# Changes to a minibinder against a Streptomyces SMP-30/Gluconolactonase/LRE-like protein

The target was a Streptomyces SMP-30/Gluconolactonase/LRE-like region domain-containing protein, or possibly one domain of it.

Target sequence: MTGLDVAVRAHAALGEGPTWDTAAQRLIWVDILGSRVHTYDPASGRRTVLATEQHVGAAKPRAGGGLVVNLRDGVGLYGPEGPGGRDFRWLHREPVPGRRGNDAAVAADGSLWAGTMRYDEAPGGGTLSRLAPTARPGRCWTTSPSATASAGAPTDG

Starting binder: MRRRLRVFKNGELVLDLVVSEEIMRNQINSVMRSGKKPTLRRVKEKKGTKYIITTKDHKHEFEVID

Computed backbone of the complex, before any changes:
């Protein structure tokens, strides 16, 4: 086992979760263990970095601005950056020792699917949860996930 | 459908990330729309494909590694 093989495998296992934000014309991705959300505007070359307080498995753009993030302990919302800084709120928090948020995706019906996995990558150690969309102010999704438990995430793309 | 993408702006590496083909196209289109008199060239290479975008103000190379 070479150090290169381990590094490549670890990188692939953490995933970067890149997403194109069409409204902002920017690429968004995460450095999971570095607790950072990156953006990149290809037209200008501008990059931004948002430091999160926990490991971040995924970051997706919200309608109307800001981000939804799948953190170690749950799903959170960041508002748009403005004069008062970024507003953060937990949408759903469920800390479990040894587990963290992993990939997340917004489905065609507007639902947020958010996964978890264990830090030791034990098979079957994760969950997959669905948060239904809502029109409530300051949220885009409900705070009570409905688990549709499946070994594979229903992600087409 | 995910491939390693390295992007150079005026010779400087500005992005190195594994992305889908759709994300790559969106980035190329964004660069094409941002510059004056853009041209796009596609060059096949041993390790993958390079997309070269040249405008009056800058040059971007999108190196897609198979």
């Amino acid at each position: 086992m070479t150090g290169l093989d381990v590094a490549v495998r670890a990188h692939a296992a953490l995933g970067e979760g890149p997403t194109w934000d069409t409204a902002a014309q920017r690429l968004i991705w995460v450095d999971i263990l570095g607790s950072r959300v990156h953006t990149y505007d290809p037209a200008s070359g501008r990059r931004t970095v948002l430091a999160t307080e926990q490991h971040v498995g995924a970051a997706k753009p919200r309608a109307g601005g800001g981000l939804v993030v799948n953190l170690r302990d749950g799903v959170g919302l960041y508002g748009p950056e403005g004069p008062g800084g970024r507003d953060f709120r937990w949408l759903h928090r469920e800390p479990v020792p040894g587990r963290r948020g992993n990939d997340a995706a917004v489905a065609a019906d507007g639902s947020l699917w958010a996964g978890t996995m264990r830090y030791d990558e034990a098979p079957g150690g994760g969950t997959l949860s669905r948060l239904a969309p809502t029109a409530r102010p300051g949220r885009c999704w409900t705070t009570s996930p409905s688990a549709t438990a499946s070994a594979g995430a229903p992600t087409d793309g | 459908m995910r491939r390693r993408l390295r992007v150079f702006k005026n010779g400087e590496l500005v992005l190195d990330l594994v992305v889908s083909e759709e994300i790559m196209r969106n980035q190329i289109n964004s660069v094409m729309r941002s510059g004056k008199k853009p041209t796009l060239r596609r060059v096949k290479e041993k390790k993958g494909t390079k997309y070269i975008i040249t405008t009056k103000d800058h040059k971007h190379e999108f190196e897609v590694i198979d």

All structures and changes in binding described here were computed, not measured.

Step 1. Leu17, on the binder's second strand, lay against the target's Leu27 and Trp29 and was changed to Ala. Recognition of the target was predicted to deteriorate sharply, and the starting design remained the reference. No reliable bound arrangement emerged, probably because a methyl group could not cover this hydrophobic patch.

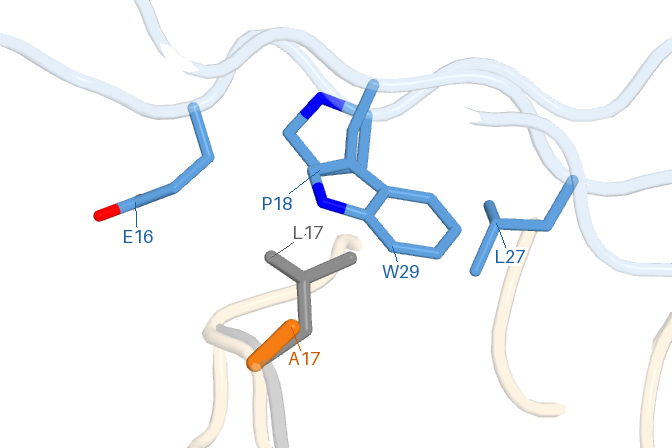
Leu17 to Ala laid onto the reference pose near target Pro18, Leu27 and Trp29, with the old side chain gray, the new one orange and target residues blue. Throughout, dashed lines are the polar contacts of just the one model drawn; the description keeps to bonds found in a majority of the models.

Step 2. Arg2, on the binder's first strand, only grazed the target's Pro18 and became Asp. The variant was modelled as about as good a binder as the reference and was not kept. Asp made no lasting target contact, and the tolerated charge reversal suggested a peripheral position.

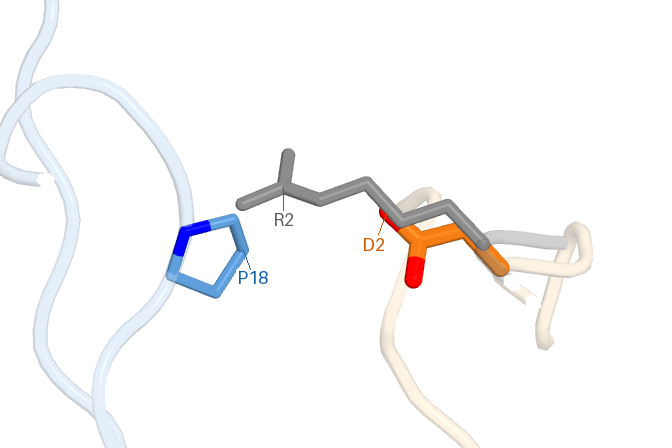
Arg2 to Asp, with target Pro18.

Step 3. The binder's His60, on its fifth strand, brushed the target's Pro42 and was changed to Leu. Predicted engagement waned greatly. The variant could not be placed on the target with confidence. So faint an original contact did not explain this result, although histidine may have supported the binder's own fold.

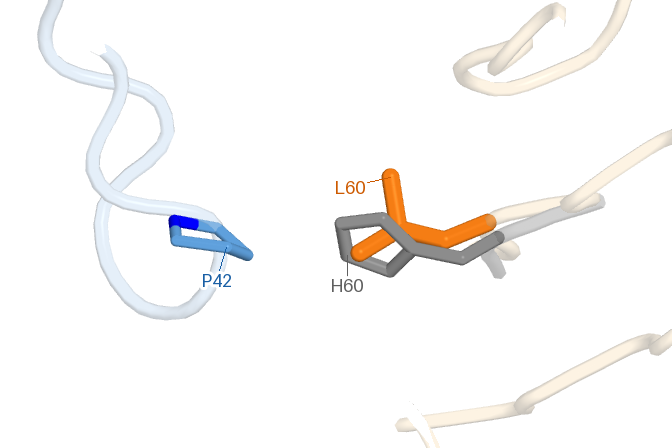
His60 to Leu laid onto the reference pose, with target Pro42.

Step 4. Val19, on the binder's second strand, rested on the target's Pro18 and became Asp. The variant lost predicted affinity. Asp only skimmed the target's Pro18 and Leu27, and the binder's Leu17 and Ile23 lost their hold on that leucine. A carboxylate, which prefers water, probably disturbed this nonpolar cluster.

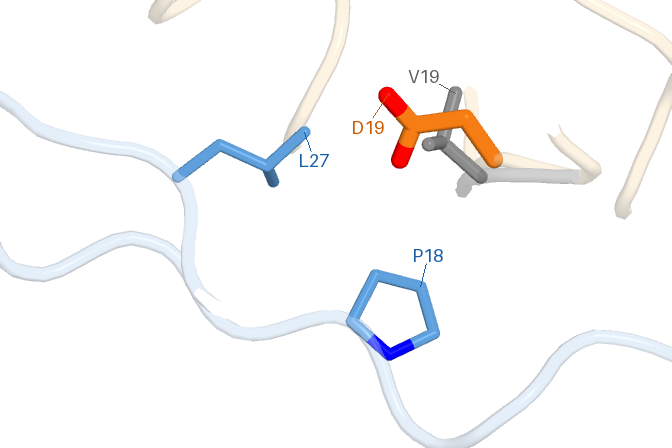
Val19 to Asp, with target Pro18 and Leu27.

Step 5. Lys9, on the binder's first strand, hydrogen-bonded to the backbone of the target's Ser44 and was changed to Arg. Recognition was predicted to improve, and this variant became the reference. Arg preserved the bond and also lay against the target's Gly45. Its broad, flat guanidinium group probably fitted the exposed loop backbone better than lysine's small tip.

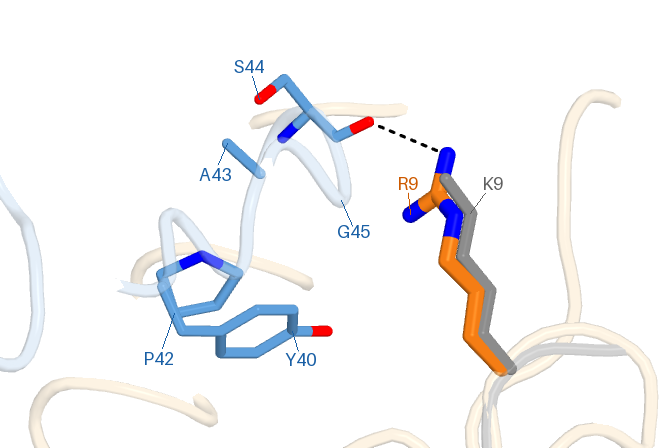
Lys9 to Arg, with the earlier binder laid onto the variant's pose and target Tyr40, Ser44 and Gly45.

Step 6. The binder's Leu17, now touching the target's Gly15 as well as Leu27 and Trp29, became His. The variant was computed to be a far worse binder than the reference. Histidine held on to Trp29 alone, suggesting that a flat, polar ring matched the patch poorly.

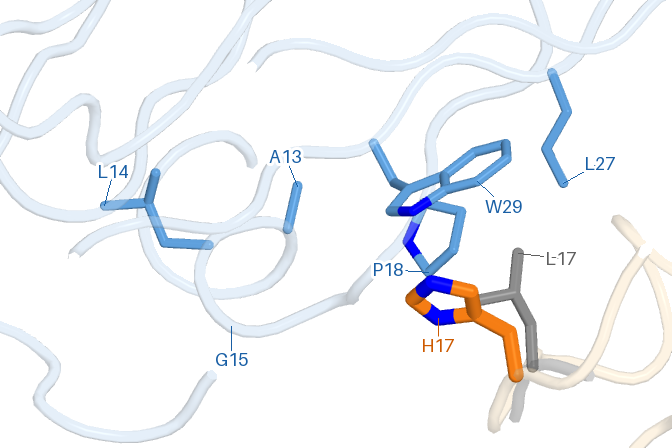
Leu17 to His, with target Gly15, Leu27 and Trp29.

Step 7. The same Leu17, seated on the target's Gly15, Leu27 and Trp29, was changed to Phe. Modelled engagement waned. The ring met the target's Pro18 and Trp29 but left Gly15 and Leu27, and a new contact between binder Leu13 and target Val8 did not make up the difference. Shape apparently mattered here alongside hydrophobicity.

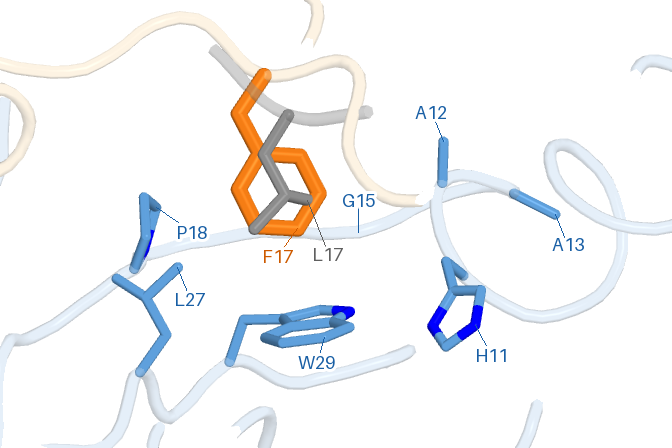
Leu17 to Phe, with target Gly15, Pro18, Leu27 and Trp29.

Step 8. Ser30, on the binder's first helix, sat against the target's Pro42 and became Asn. The variant lost much of its predicted affinity. Yet Asn touched the target's Trp20 and hydrogen-bonded to Gln25 and the Ala43 backbone, while the binder's Arg9 and His60 gained bonds to the target backbone. The larger side chain may have shifted the binder, since its Leu17 left the target's Gly15. Extra hydrogen bonds did not guarantee a better fit.

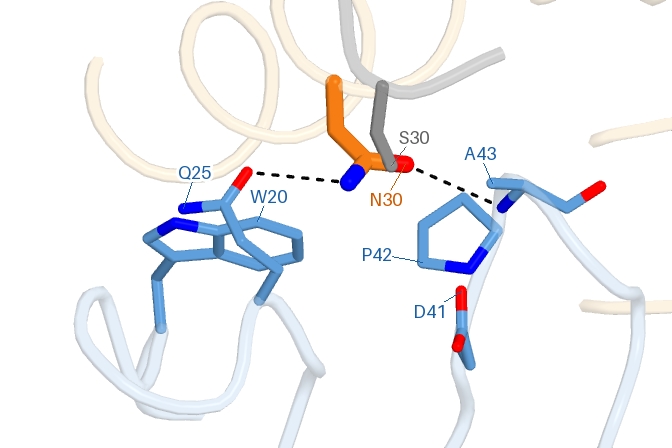
Ser30 to Asn, with target Trp20, Gln25, Pro42 and Ala43.

Step 9. Val replaced the binder's Leu17, which covered the target's Gly15, Leu27 and Trp29. Recognition was expected to deteriorate severely. Val made only glancing contact with the target's Ala13 and Leu27 and missed Trp29, and the binder's Arg9 came away from the target's Gly45. Although hydrophobic and well suited to strands, valine was probably too short.

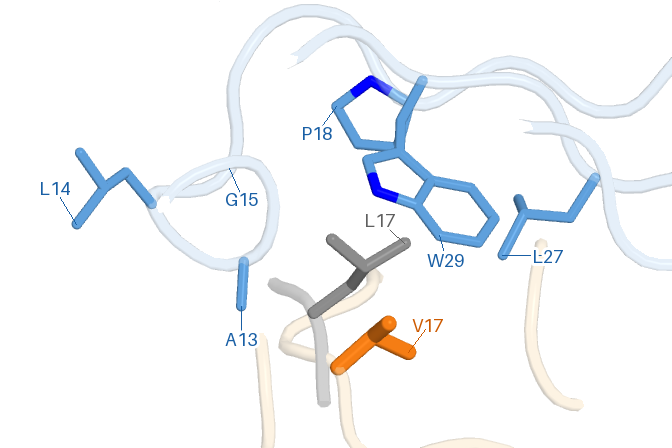
Leu17 to Val, with target Ala13, Leu27 and Trp29.

Step 10. Asn26, on the binder's first helix, leaned on the target's Trp20 and was changed to Asp. The variant was modelled as a worse binder than the reference. The Trp20 contact survived and the two side chains are nearly the same shape, so the likely cost was a negative charge beside the aromatic ring.

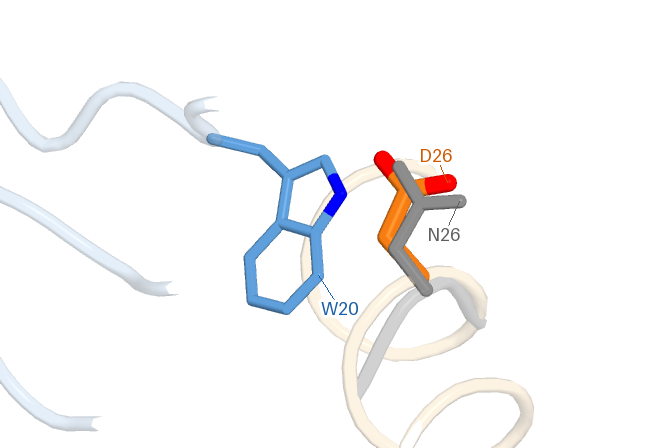
Asn26 to Asp, with target Trp20.

Step 11. Asp16, on the binder's second strand, touched the target's Ala13 and became Val. Predicted engagement weakened. Val found no stable partner, while the binder's Leu17 picked up the target's Pro18 and its Ile23 slipped off the target's Leu27. Asp may have helped position this strand along the target loop.

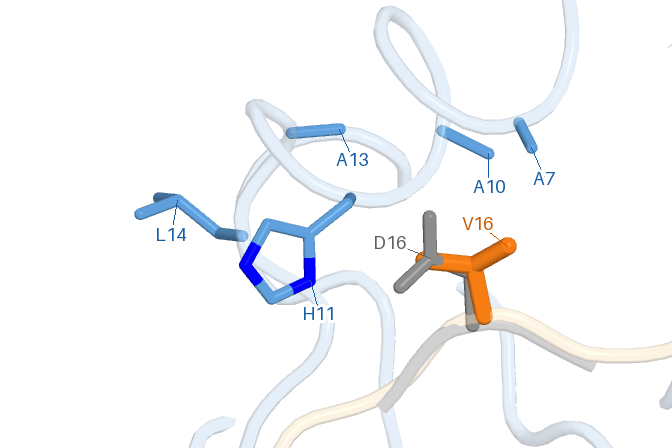
Asp16 to Val, with target Ala13 and Leu14.

Step 12. Gln27, on the binder's first helix, contacted the target's Trp20 and Pro42 and was changed to Arg. The variant suffered a large loss of predicted affinity. No dependable complex was obtained, perhaps because a long, charged side chain was hard to accommodate between those rings.

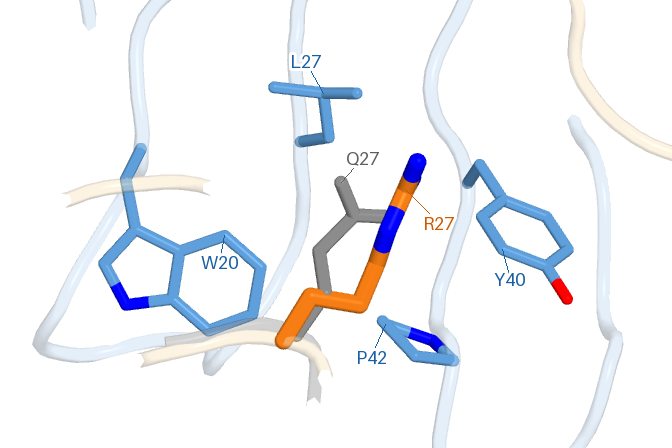
Gln27 to Arg laid onto the reference pose, with target Trp20, Leu27, Tyr40 and Pro42.

Step 13. Ile23, on the same binder helix, nestled against the target's Pro18, Thr19 and Leu27 and became Arg. Recognition was predicted to deteriorate greatly. The variant's placement on the target was uncertain. Burying a charge on this mostly nonpolar surface was the probable obstacle.

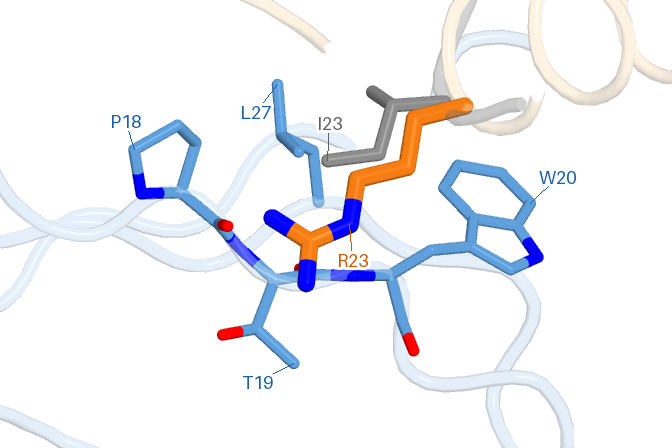
Ile23 to Arg laid onto the reference pose, with target Pro18, Thr19 and Leu27.

Step 14. The binder's Leu17, in contact with the target's Gly15, Leu27 and Trp29, was changed to Lys. The variant was computed to bind far worse than the reference. Lys retained only Trp29, and the binder's Arg9 moved its hydrogen bond from the target's Ser44 to Ala43. A slender, charged chain apparently could not stand in for leucine's branched, oily tip.

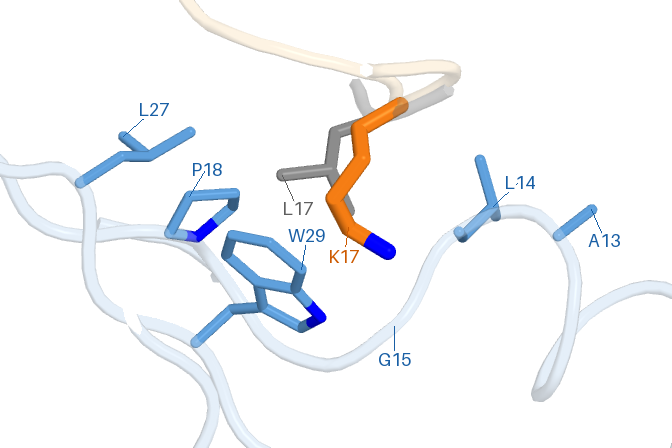
Leu17 to Lys, with target Gly15, Leu27 and Trp29.

Step 15. Arg33, on the binder's first helix, hydrogen-bonded to the target's Gln25 and became Gln. Predicted engagement persisted essentially unchanged, and Arg was retained. Gln had no consistent target contact, so the bond was probably worth little. The binder's Ser30 also left the target's Pro42, as it had in several weaker variants, which argued against blaming that loss for their outcomes.

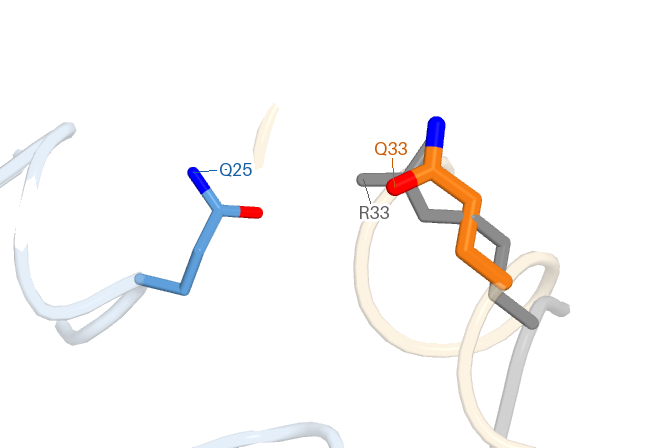
Arg33 to Gln, with target Gln25.

Step 16. The binder's Asp16, beside the target's Ala13, was changed to Met. The variant lost predicted affinity. Met left Ala13 and scarcely reached the target's Leu14. As with Val, a nonpolar side chain seemed to find little to bury itself against here.

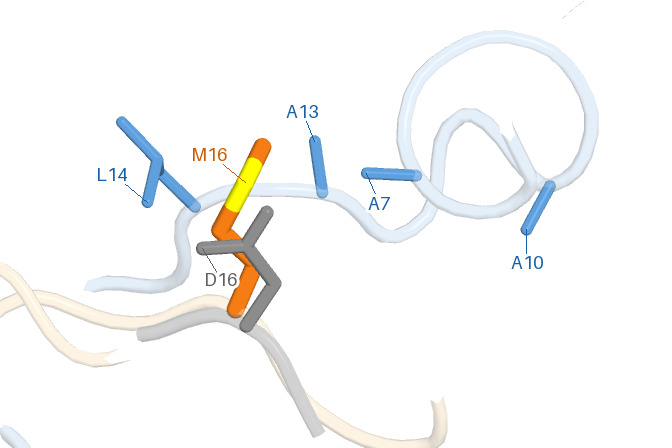
Asp16 to Met, with target Ala13 and Leu14.

Step 17. The binder's Gln27, resting on the target's Trp20 and Pro42, became Phe. Recognition was predicted to improve, and the change was kept. Phe maintained those contacts and reached the target's Leu27 and Tyr40, probably filling a hydrophobic hollow that suited neither Gln nor Arg as well. The binder's Arg9 traded its bond to the target's Ser44 for bonds to Tyr40 and the Pro42 backbone, while its Ile23 released the target's Thr19 and Leu27.

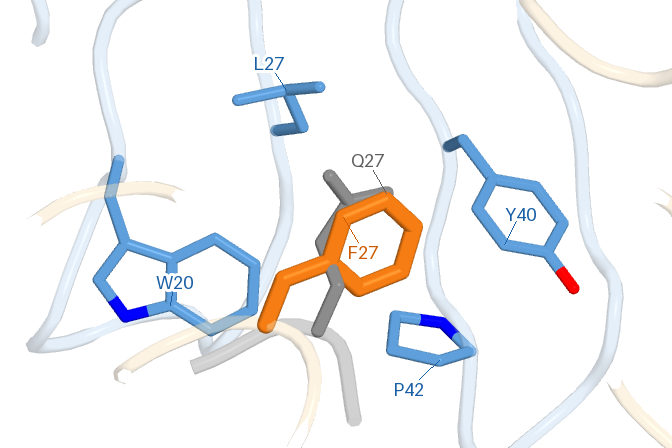
Gln27 to Phe, with target Trp20, Leu27, Tyr40 and Pro42.

The best design carried Lys9 to Arg and Gln27 to Phe. It was predicted to bind far better than the starting design, with a confidently modelled interface.

Final binder: MRRRLRVFRNGELVLDLVVSEEIMRNFINSVMRSGKKPTLRRVKEKKGTKYIITTKDHKHEFEVID

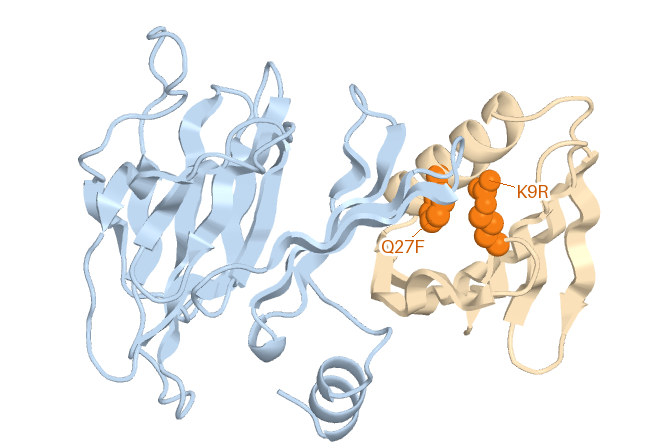
The final complex, with the target pale blue, the binder pale orange and the side chains that differ from the start as orange spheres.

The predictions favored a binder that covered the target's nonpolar surface, formed by Pro18, Trp20, Leu27, Trp29, Tyr40 and Pro42, with well-fitted hydrophobic side chains. That meant Phe at binder position 27, Val19 and Ile23 against the target's Pro18, and Leu17 against its Gly15 and Trp29. Every replacement for that leucine fared worse, with Phe costing the least.

Around this core, the predictions favored polar binder residues: Arg9 by the target's Tyr40 to Gly45, Asp16 by Ala13, neutral Asn26 on Trp20 and a small Ser30. Binder His60, which finally hydrogen-bonded to the target's Tyr40, was best left alone, whereas positions 2 and 33 tolerated the changes tried. The changes to avoid were charges at binder positions 17, 19, 23, 26 and 27, a shorter side chain at 17, nonpolar ones at 16 and 60, and the bulkier Asn at 30.